Nanobody variants against a PemK/MazF family toxin

The target is a type II toxin-antitoxin system PemK/MazF family toxin from Lactobacillales, or possibly one domain of it: MEPMELYIADVPFDENNQSKIRPALVVEVKSKYVTLFKITSQYTHKSETIKELYYPIKDWHAAGLKTASYVDTHRTYDVTKAAVFNRRPLGKLTAHDIMSLYEFIQKKH

The binder is a nanobody (VHH) with this starting sequence: QLQLQESGPGLVKPSETLSLTCTVSGGSVLKFLYFWGWIRQPPGKGLEWIGHIFKMGSASYNPSLENRVTISVDTSKNQFSLKLSSVTAADTAVYYCARGHIMHKRNSRAGFDYRGQGTLVTVSS

This is the structural model for those sequences.
């Protein structure tokens, strides 16, 4: 498991104690935990404030995603490694998307 | 545990370039979620933000210093550096290297959450 890899993970909701199994981007790997961004394809139905923090993945197919998808950068999530279900990643962000994601976060935060 | 250690000359002549290095231990300058920067405190004054840089090379500088300052990262040595050109006595200060988190909650240009112990740089003939 390496930073910038995409996995299926059980990620908490912001509003309650429930969670959802979804694509996620690994941004840091610790001893017992990993730090994730949520990945979503559901852009159009979000508020304008939320949508300003959604990074549109440019090379999503090369990264291993099946549809046009976004990195939800409004917050990170620390989850246990047990919450990450796949032993193999779905894929990895391209170098182009890694650099653009850095620039996006710097500009918007 | 993360440690940031400033190093460089404590005395710099007017008109020359102040050059400092920050050595990072217990962490990595390669981590995606963090940015690295410099602040200073002139004698008897408050902290002044100098600038910061991300690992991928994007930098932001204090507008009052931006034409004289460069911050760079050496990933192979796990270090980042400050160069401040054309120094005067007004640049005498304690200089701190620092780390910030890119997801910081505060709307602050500096946004640092950890800093080194500081090093005094005196600009004098």
């Amino acid at each position: 498991m390496e930073p910038m890899e995409l996995y299926i993970a059980d990620v908490p909701f912001d509003e309650n104690n429930q969670s959802k199994i979804r694509p996620a981007l690994v941004v840091e790997v610790k001893s017992k935990y990993v730090t994730l961004f949520k990945i979503t394809s559901q852009y159009t139905h979000k508020s304008e404030t939320i949508k300003e923090l959604y990074y549109p993945i440019k090379d999503w197919h090369a990264a291993g995603l099946k549809t046009a998808s976004y990195v939800d950068t409004h917050r990170t999530y620390d989850v246990t490694k047990a919450a990450v279900f796949n032993r193999r990643p779905l894929g990895k962000l391209t170098a182009h998307d890694i650099m653009s994601l850095y620039e996006f976060i710097q500009k918007k935060h | 545990q993360l440690q940031l250690q400033e190093s460089g000359p404590g005395l710099v002549k007017p008109s020359e370039t102040l050059s400092l290095t920050c050595t990072v231990s217990g962490g990595s300058v390669l981590k995606f979620l963090y940015f690295w920067g410099w602040i200073r405190q002139p004698p008897g004054k408050g902290l002044e933000w100098i600038g910061h840089i991300f690992k991928m090379g994007s930098a932001s500088y204090n507008p009052s210093l931006e034409n004289r300052v460069t911050i760079s990262v050496d990933t192979s040595k796990n270090q980042f550096s400050l160069k401040l050109s054309s120094v005067t006595a007004a640049d005498t200060a304690v200089y701190y290297c620092a780390r910030g988190h890119i997801m910081h909650k505060r709307n602050s240009r500096a946004g640092f959450d950890y800093r080194g112990q500081g090093t005094l740089v005196t600009v004098s003939s």

Numbering is sequential along each chain, with no antibody scheme applied. All structures and mutation effects are inferred from computational prediction rather than measured.

The site lies where target strands carrying M4, V27, E28 and F37 meet a helix carrying I98, M99, L101, Y102, I105 and Q106, with loop residues R75 and H109 alongside. The binder's CDR1 spans strands and helix, CDR2 lies against the helix, and CDR3 reaches toward the loops. Each variant mutates the working design, the best binder so far.

1. F32I+S60Y changes a CDR1 ring that rests against target M4, V27, L101, Y102 and I105, and a CDR2 serine that grazes Q106. The modelled interaction gets weaker, and no reliable pose emerges. Losing the ring is a plausible cause, but the two mutations cannot be separated.

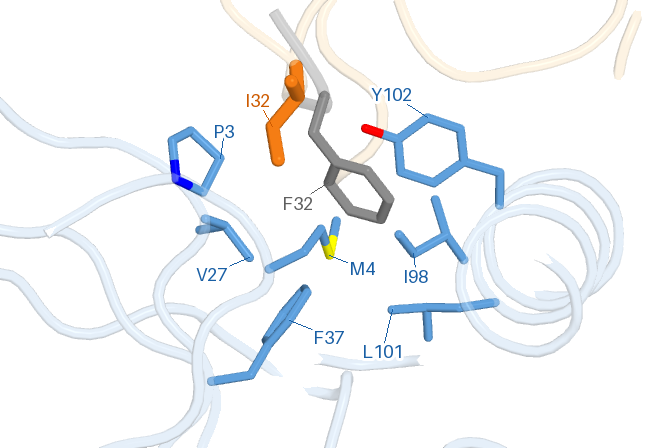
Binder F32I, with the old side chain in gray, the new in orange, and target residues including M4, V27 and Y102 in blue. In every panel, a dashed line is a polar contact in that particular model; the description keeps to bonds found in a majority of the models.

2. F35R puts a charge at a CDR1 position that has no lasting contact with the target. It is predicted to impair binding and leaves the pose uncertain. Direct contacts do not explain this; the phenylalanine may support the binder's own loops.

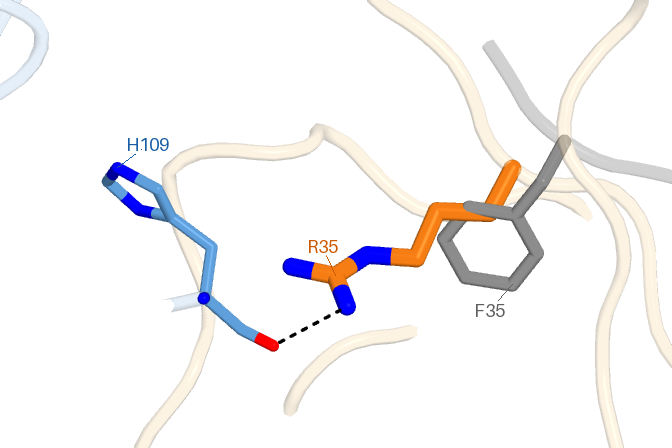
Binder F35R, shown with target H109.

3. F32Y+I102R adds a hydroxyl to the ring in the target's hydrophobic patch and replaces a CDR3 isoleucine that touches target I105. The predicted effect is strongly negative, with no dependable placement of the binder. Either mutation could bury a polar group against nonpolar surface.

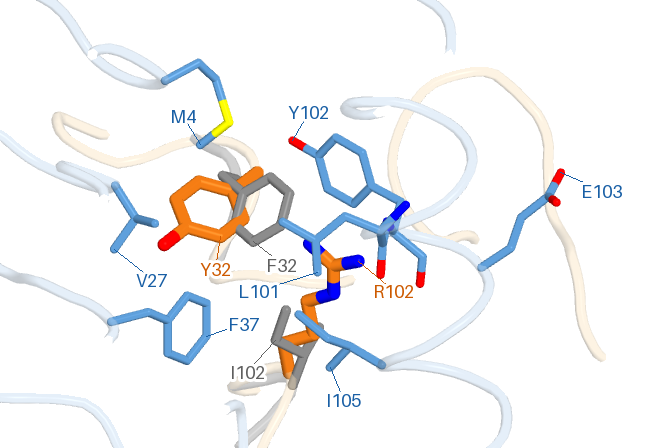
Binder F32Y+I102R laid onto the earlier pose, with target M4, V27, Y102 and I105.

4. M103L+A110D alters two CDR3 residues: the methionine contacts target F37, R75 and H109, while the alanine has no regular partner. This variant is predicted to bind more weakly. Its pose is too uncertain to show which mutation is responsible.

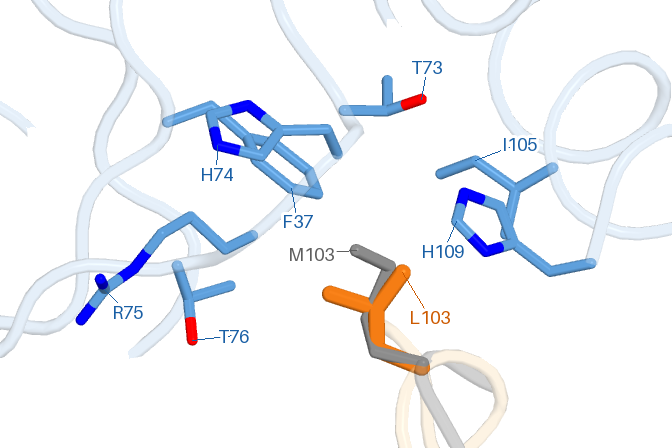
Binder M103L near target F37, R75 and H109.

5. K31N+M103L pairs the same leucine with replacement of the CDR1 lysine that forms a salt bridge to target E28. Predicted binding is about the same, so the starting sequence remains the working design. Binder N31 hydrogen-bonds to E28 and L103 keeps the methionine's partners, suggesting that both are adequate substitutes.

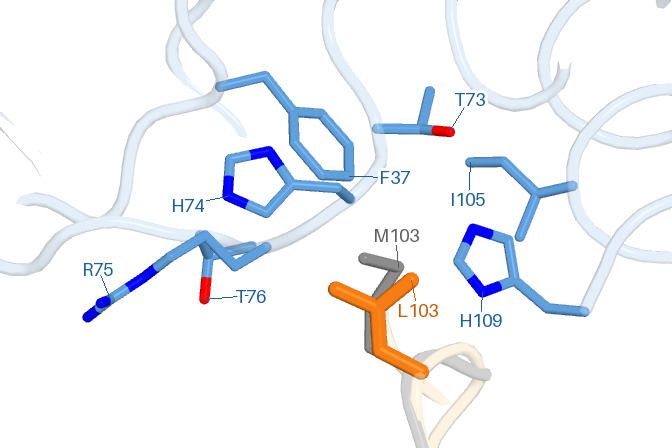
The M103L mutation of binder variant K31N+M103L, with target F37, R75 and H109.

6. M103I tries a β-branched side chain in place of the methionine lying against target F37, R75 and H109. The modelled interaction is essentially unchanged, and the mutation is not kept. Isoleucine retains those contacts, so it seems to fill the space comparably. Binder K105 gains a hydrogen bond to the backbone of target H109, without evident benefit.

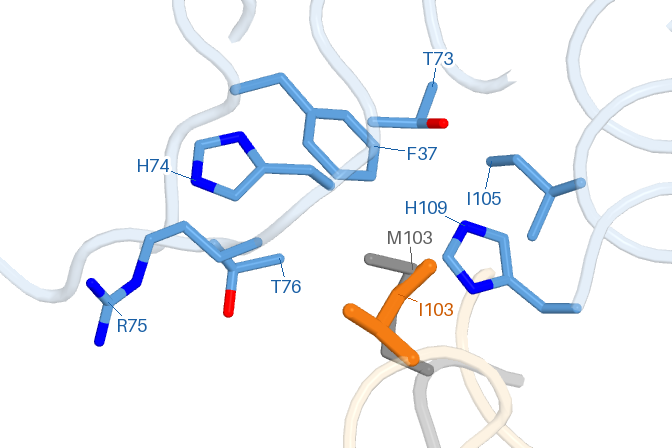
Binder M103I beside target F37, R75 and H109.

7. F32K+M103Y replaces both the ring among target M4, V27 and L101 and the methionine beside target F37. The pair is predicted to impair binding severely, and the binder finds no settled position. Burying lysine is probably costly, although the bulky tyrosine may contribute too.

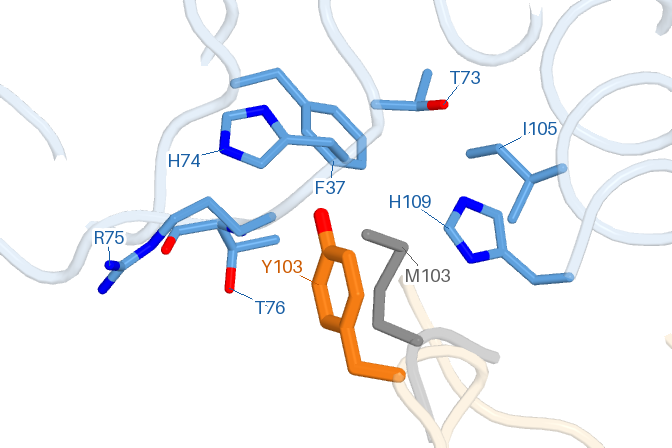
Binder M103Y laid onto the earlier pose, near target F37, R75 and H109.

8. F54H exchanges a CDR2 phenylalanine that leans on target Q106 for a smaller, more polar ring. The modelled interaction gets much stronger, and this becomes the working design. H54 lies against target Y102 instead, while binder F32 and M56 both gain contact with target I98. The histidine may let both loops sit more snugly on the helix.

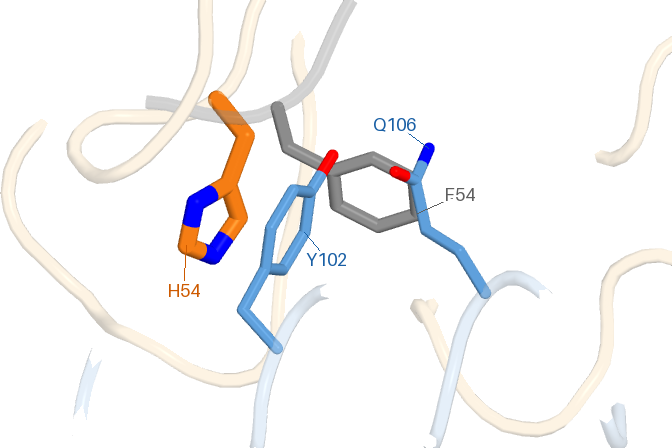
Binder F54H with target Y102 and Q106.

9. M56L changes the CDR2 methionine that now covers target I98, M99 and Y102. The predicted effect is positive, and the mutation is carried forward. Leucine touches the same residues, while binder F32 loses target I98. The contacts offer no clear explanation, though a less flexible side chain may cover this surface at a lower entropic cost.

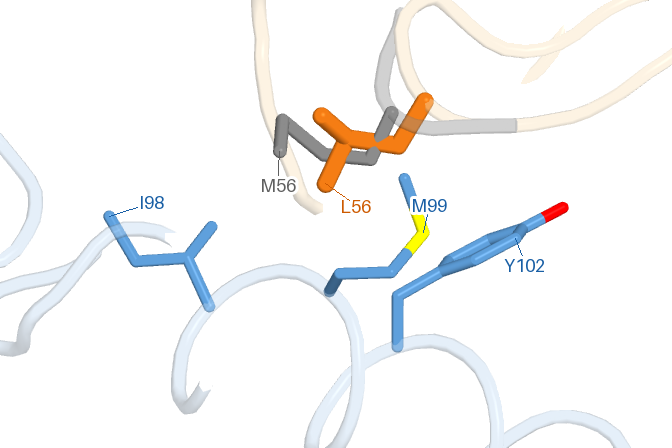
Binder M56L against target I98, M99 and Y102.

10. K31H+L56Y replaces the lysine paired with target E28 and the leucine on target I98, M99 and Y102. Weaker binding is predicted. H31 hydrogen-bonds to E28 without a salt bridge, and Y56 loses Y102. Binder F32 regains target I98, but binder R106 loses a contact with target H109. Tyrosine may fit the helix poorly, though neither mutation is tested alone.

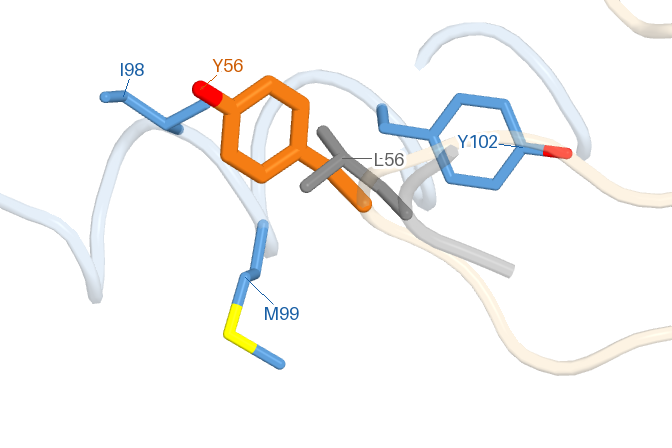
Binder L56Y with target I98, M99 and Y102.

11. M103V shortens a side chain that, in the working design, touches target F37, R75, T76 and H109. The modelled interaction weakens. Valine packs only against F37, though its backbone hydrogen-bonds to H109. Binder H104 picks up target R75, and binder R106 leaves H109. Since isoleucine is tolerated in variant 6, insufficient reach is a likelier cause than branching.

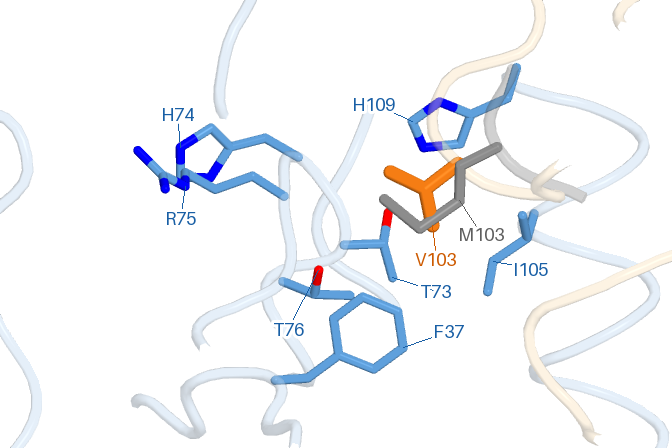
Binder M103V near target F37, R75, T76 and H109.

12. F32V, on its own, replaces the ring that bridges the target's strands and helix. The variant is predicted to bind far more weakly, and its pose is unresolved. Valine is probably too small to fill the space between target M4, L101 and Y102. Together with the earlier variants, this points to a need for a large nonpolar ring.

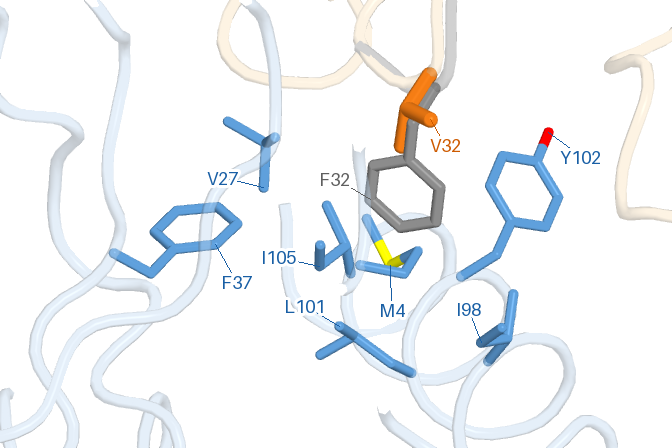
Binder F32V among target M4, V27, L101, Y102 and I105.

13. S58I+M103L changes a CDR2 serine, by now without a steady partner, and the methionine on target F37, R75, T76 and H109. The combination is predicted to improve binding and becomes the working design. I58 reaches target M99, Y102 and E103. L103 trades target T76 for I105 and adds a backbone hydrogen bond to H109, while binder F32 loses I105 and binder R106 loses H109. Added helix coverage is a plausible cause, but S58I is not isolated.

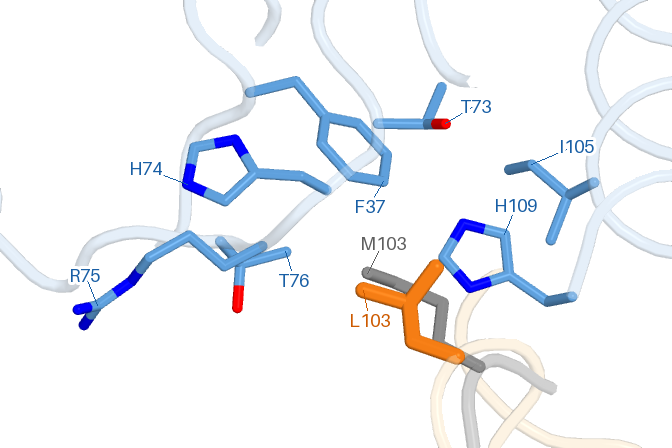
Binder M103L with target F37, R75, I105 and H109.

14. I58L moves the branch point of the side chain resting on target M99, Y102 and E103. Here the predicted effect is negative. Leucine makes no consistent contact, and binder I102 loses target Y102, although binder F32 recovers target I105. Because the two side chains are isomers, shape appears to matter as well as hydrophobicity.

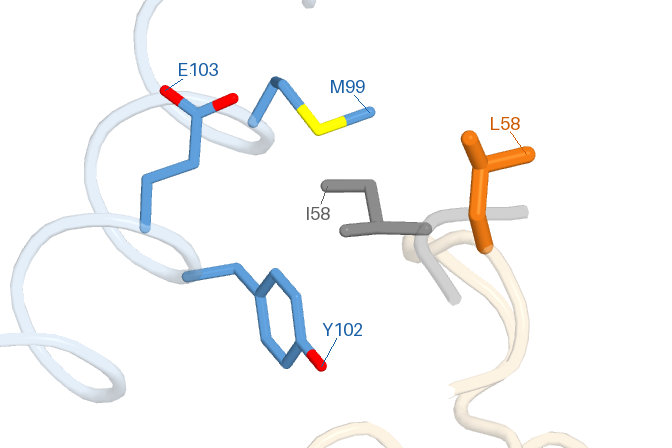
Binder I58L beside target M99, Y102 and E103.

15. H54I+K105N replaces the histidine on target Y102 and a CDR3 lysine that only brushes target Q106 and H109. The modelled interaction gets much weaker, with no trustworthy pose. Variant 8 makes loss of the histidine the likelier cause, without excluding K105N.

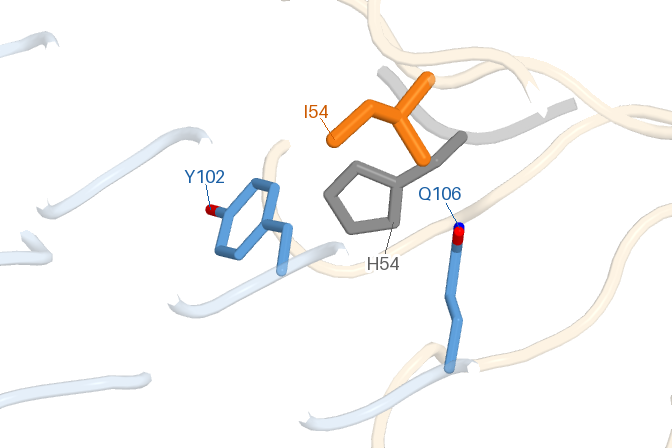
Binder H54I with target Y102 and Q106.

16. L30D+A110D introduces aspartates in CDR1 and CDR3, at positions lacking steady target contacts. This variant is predicted to bind more tightly, and both mutations are kept. Neither aspartate engages the target. Binder F32 regains target I105, I58 loses target E103, and L103 loses its hydrogen bond to target H109. These shifts do not explain the gain; loop shape or overall charge may. A110D also occurs in variant 4, so it cannot be assumed helpful alone.

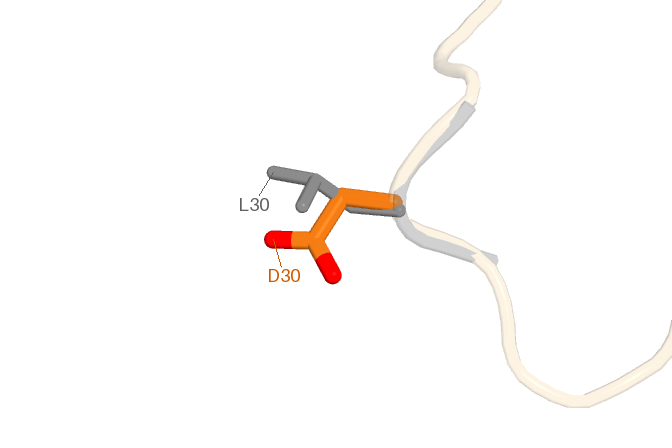
Binder L30D, with no target residue close enough to be drawn.

17. H54L substitutes an aliphatic side chain for the ring against target Y102. It is predicted to impair binding greatly and is not kept. Leucine touches both Y102 and Q106, but other contacts shift: binder F32 trades target I98 for V27 and F37, binder L33 loses F37, and binder I102 loses Y102. Histidine's compact polar ring seems to position the surrounding interface better than the nonpolar alternatives do.

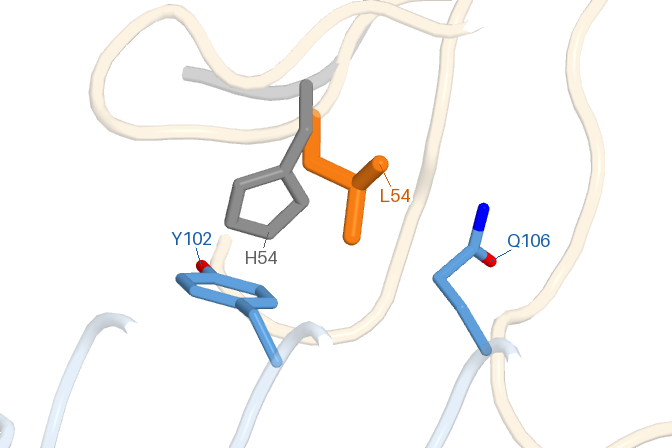
Binder H54L beside target Y102 and Q106.

The best design is variant 16, which carries L30D+F54H+M56L+S58I+M103L+A110D and is predicted, with a confidently modelled interface, to bind far more tightly than the start: QLQLQESGPGLVKPSETLSLTCTVSGGSVDKFLYFWGWIRQPPGKGLEWIGHIHKLGIASYNPSLENRVTISVDTSKNQFSLKLSSVTAADTAVYYCARGHILHKRNSRDGFDYRGQGTLVTVSS

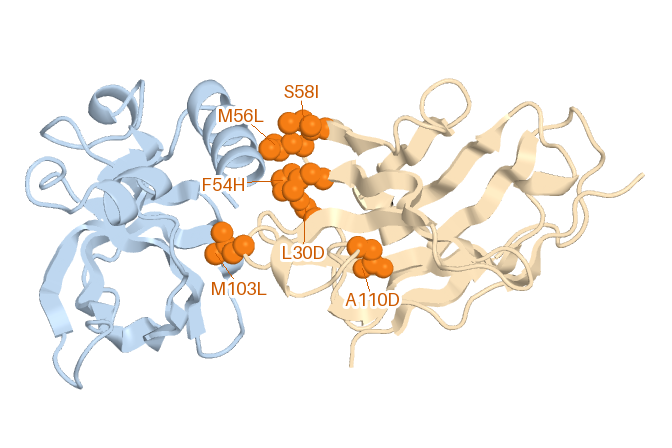
The final complex, with the target pale blue, the binder pale orange and side chains that differ from the start as orange spheres.

Against this target, the predictions favor well-fitted hydrophobic coverage with a few polar contacts. In CDR1, they favor phenylalanine at 32, against target M4, I98, L101, Y102 and I105. Beside it, binder L33 covers target V27, F37 and T76, and binder K31 pairs with target E28, where a hydrogen-bonding asparagine may also serve. In CDR2, they favor histidine at 54, leucine at 56 and isoleucine at 58, all gathered around target Y102. In CDR3, binder I102 meets the helix, and position 103 suits leucine, methionine or isoleucine, each long enough to reach target F37, R75 and H109. Aspartates at binder positions 30 and 110 are favored as a pair, for unclear reasons.

The predictions argue most strongly against replacing binder F32 or H54, and also against arginine at 35, leucine at 58 and valine at 103. Arginine at binder position 102 and tyrosine at 56, 60 or 103 are suspect, but appear only in combinations.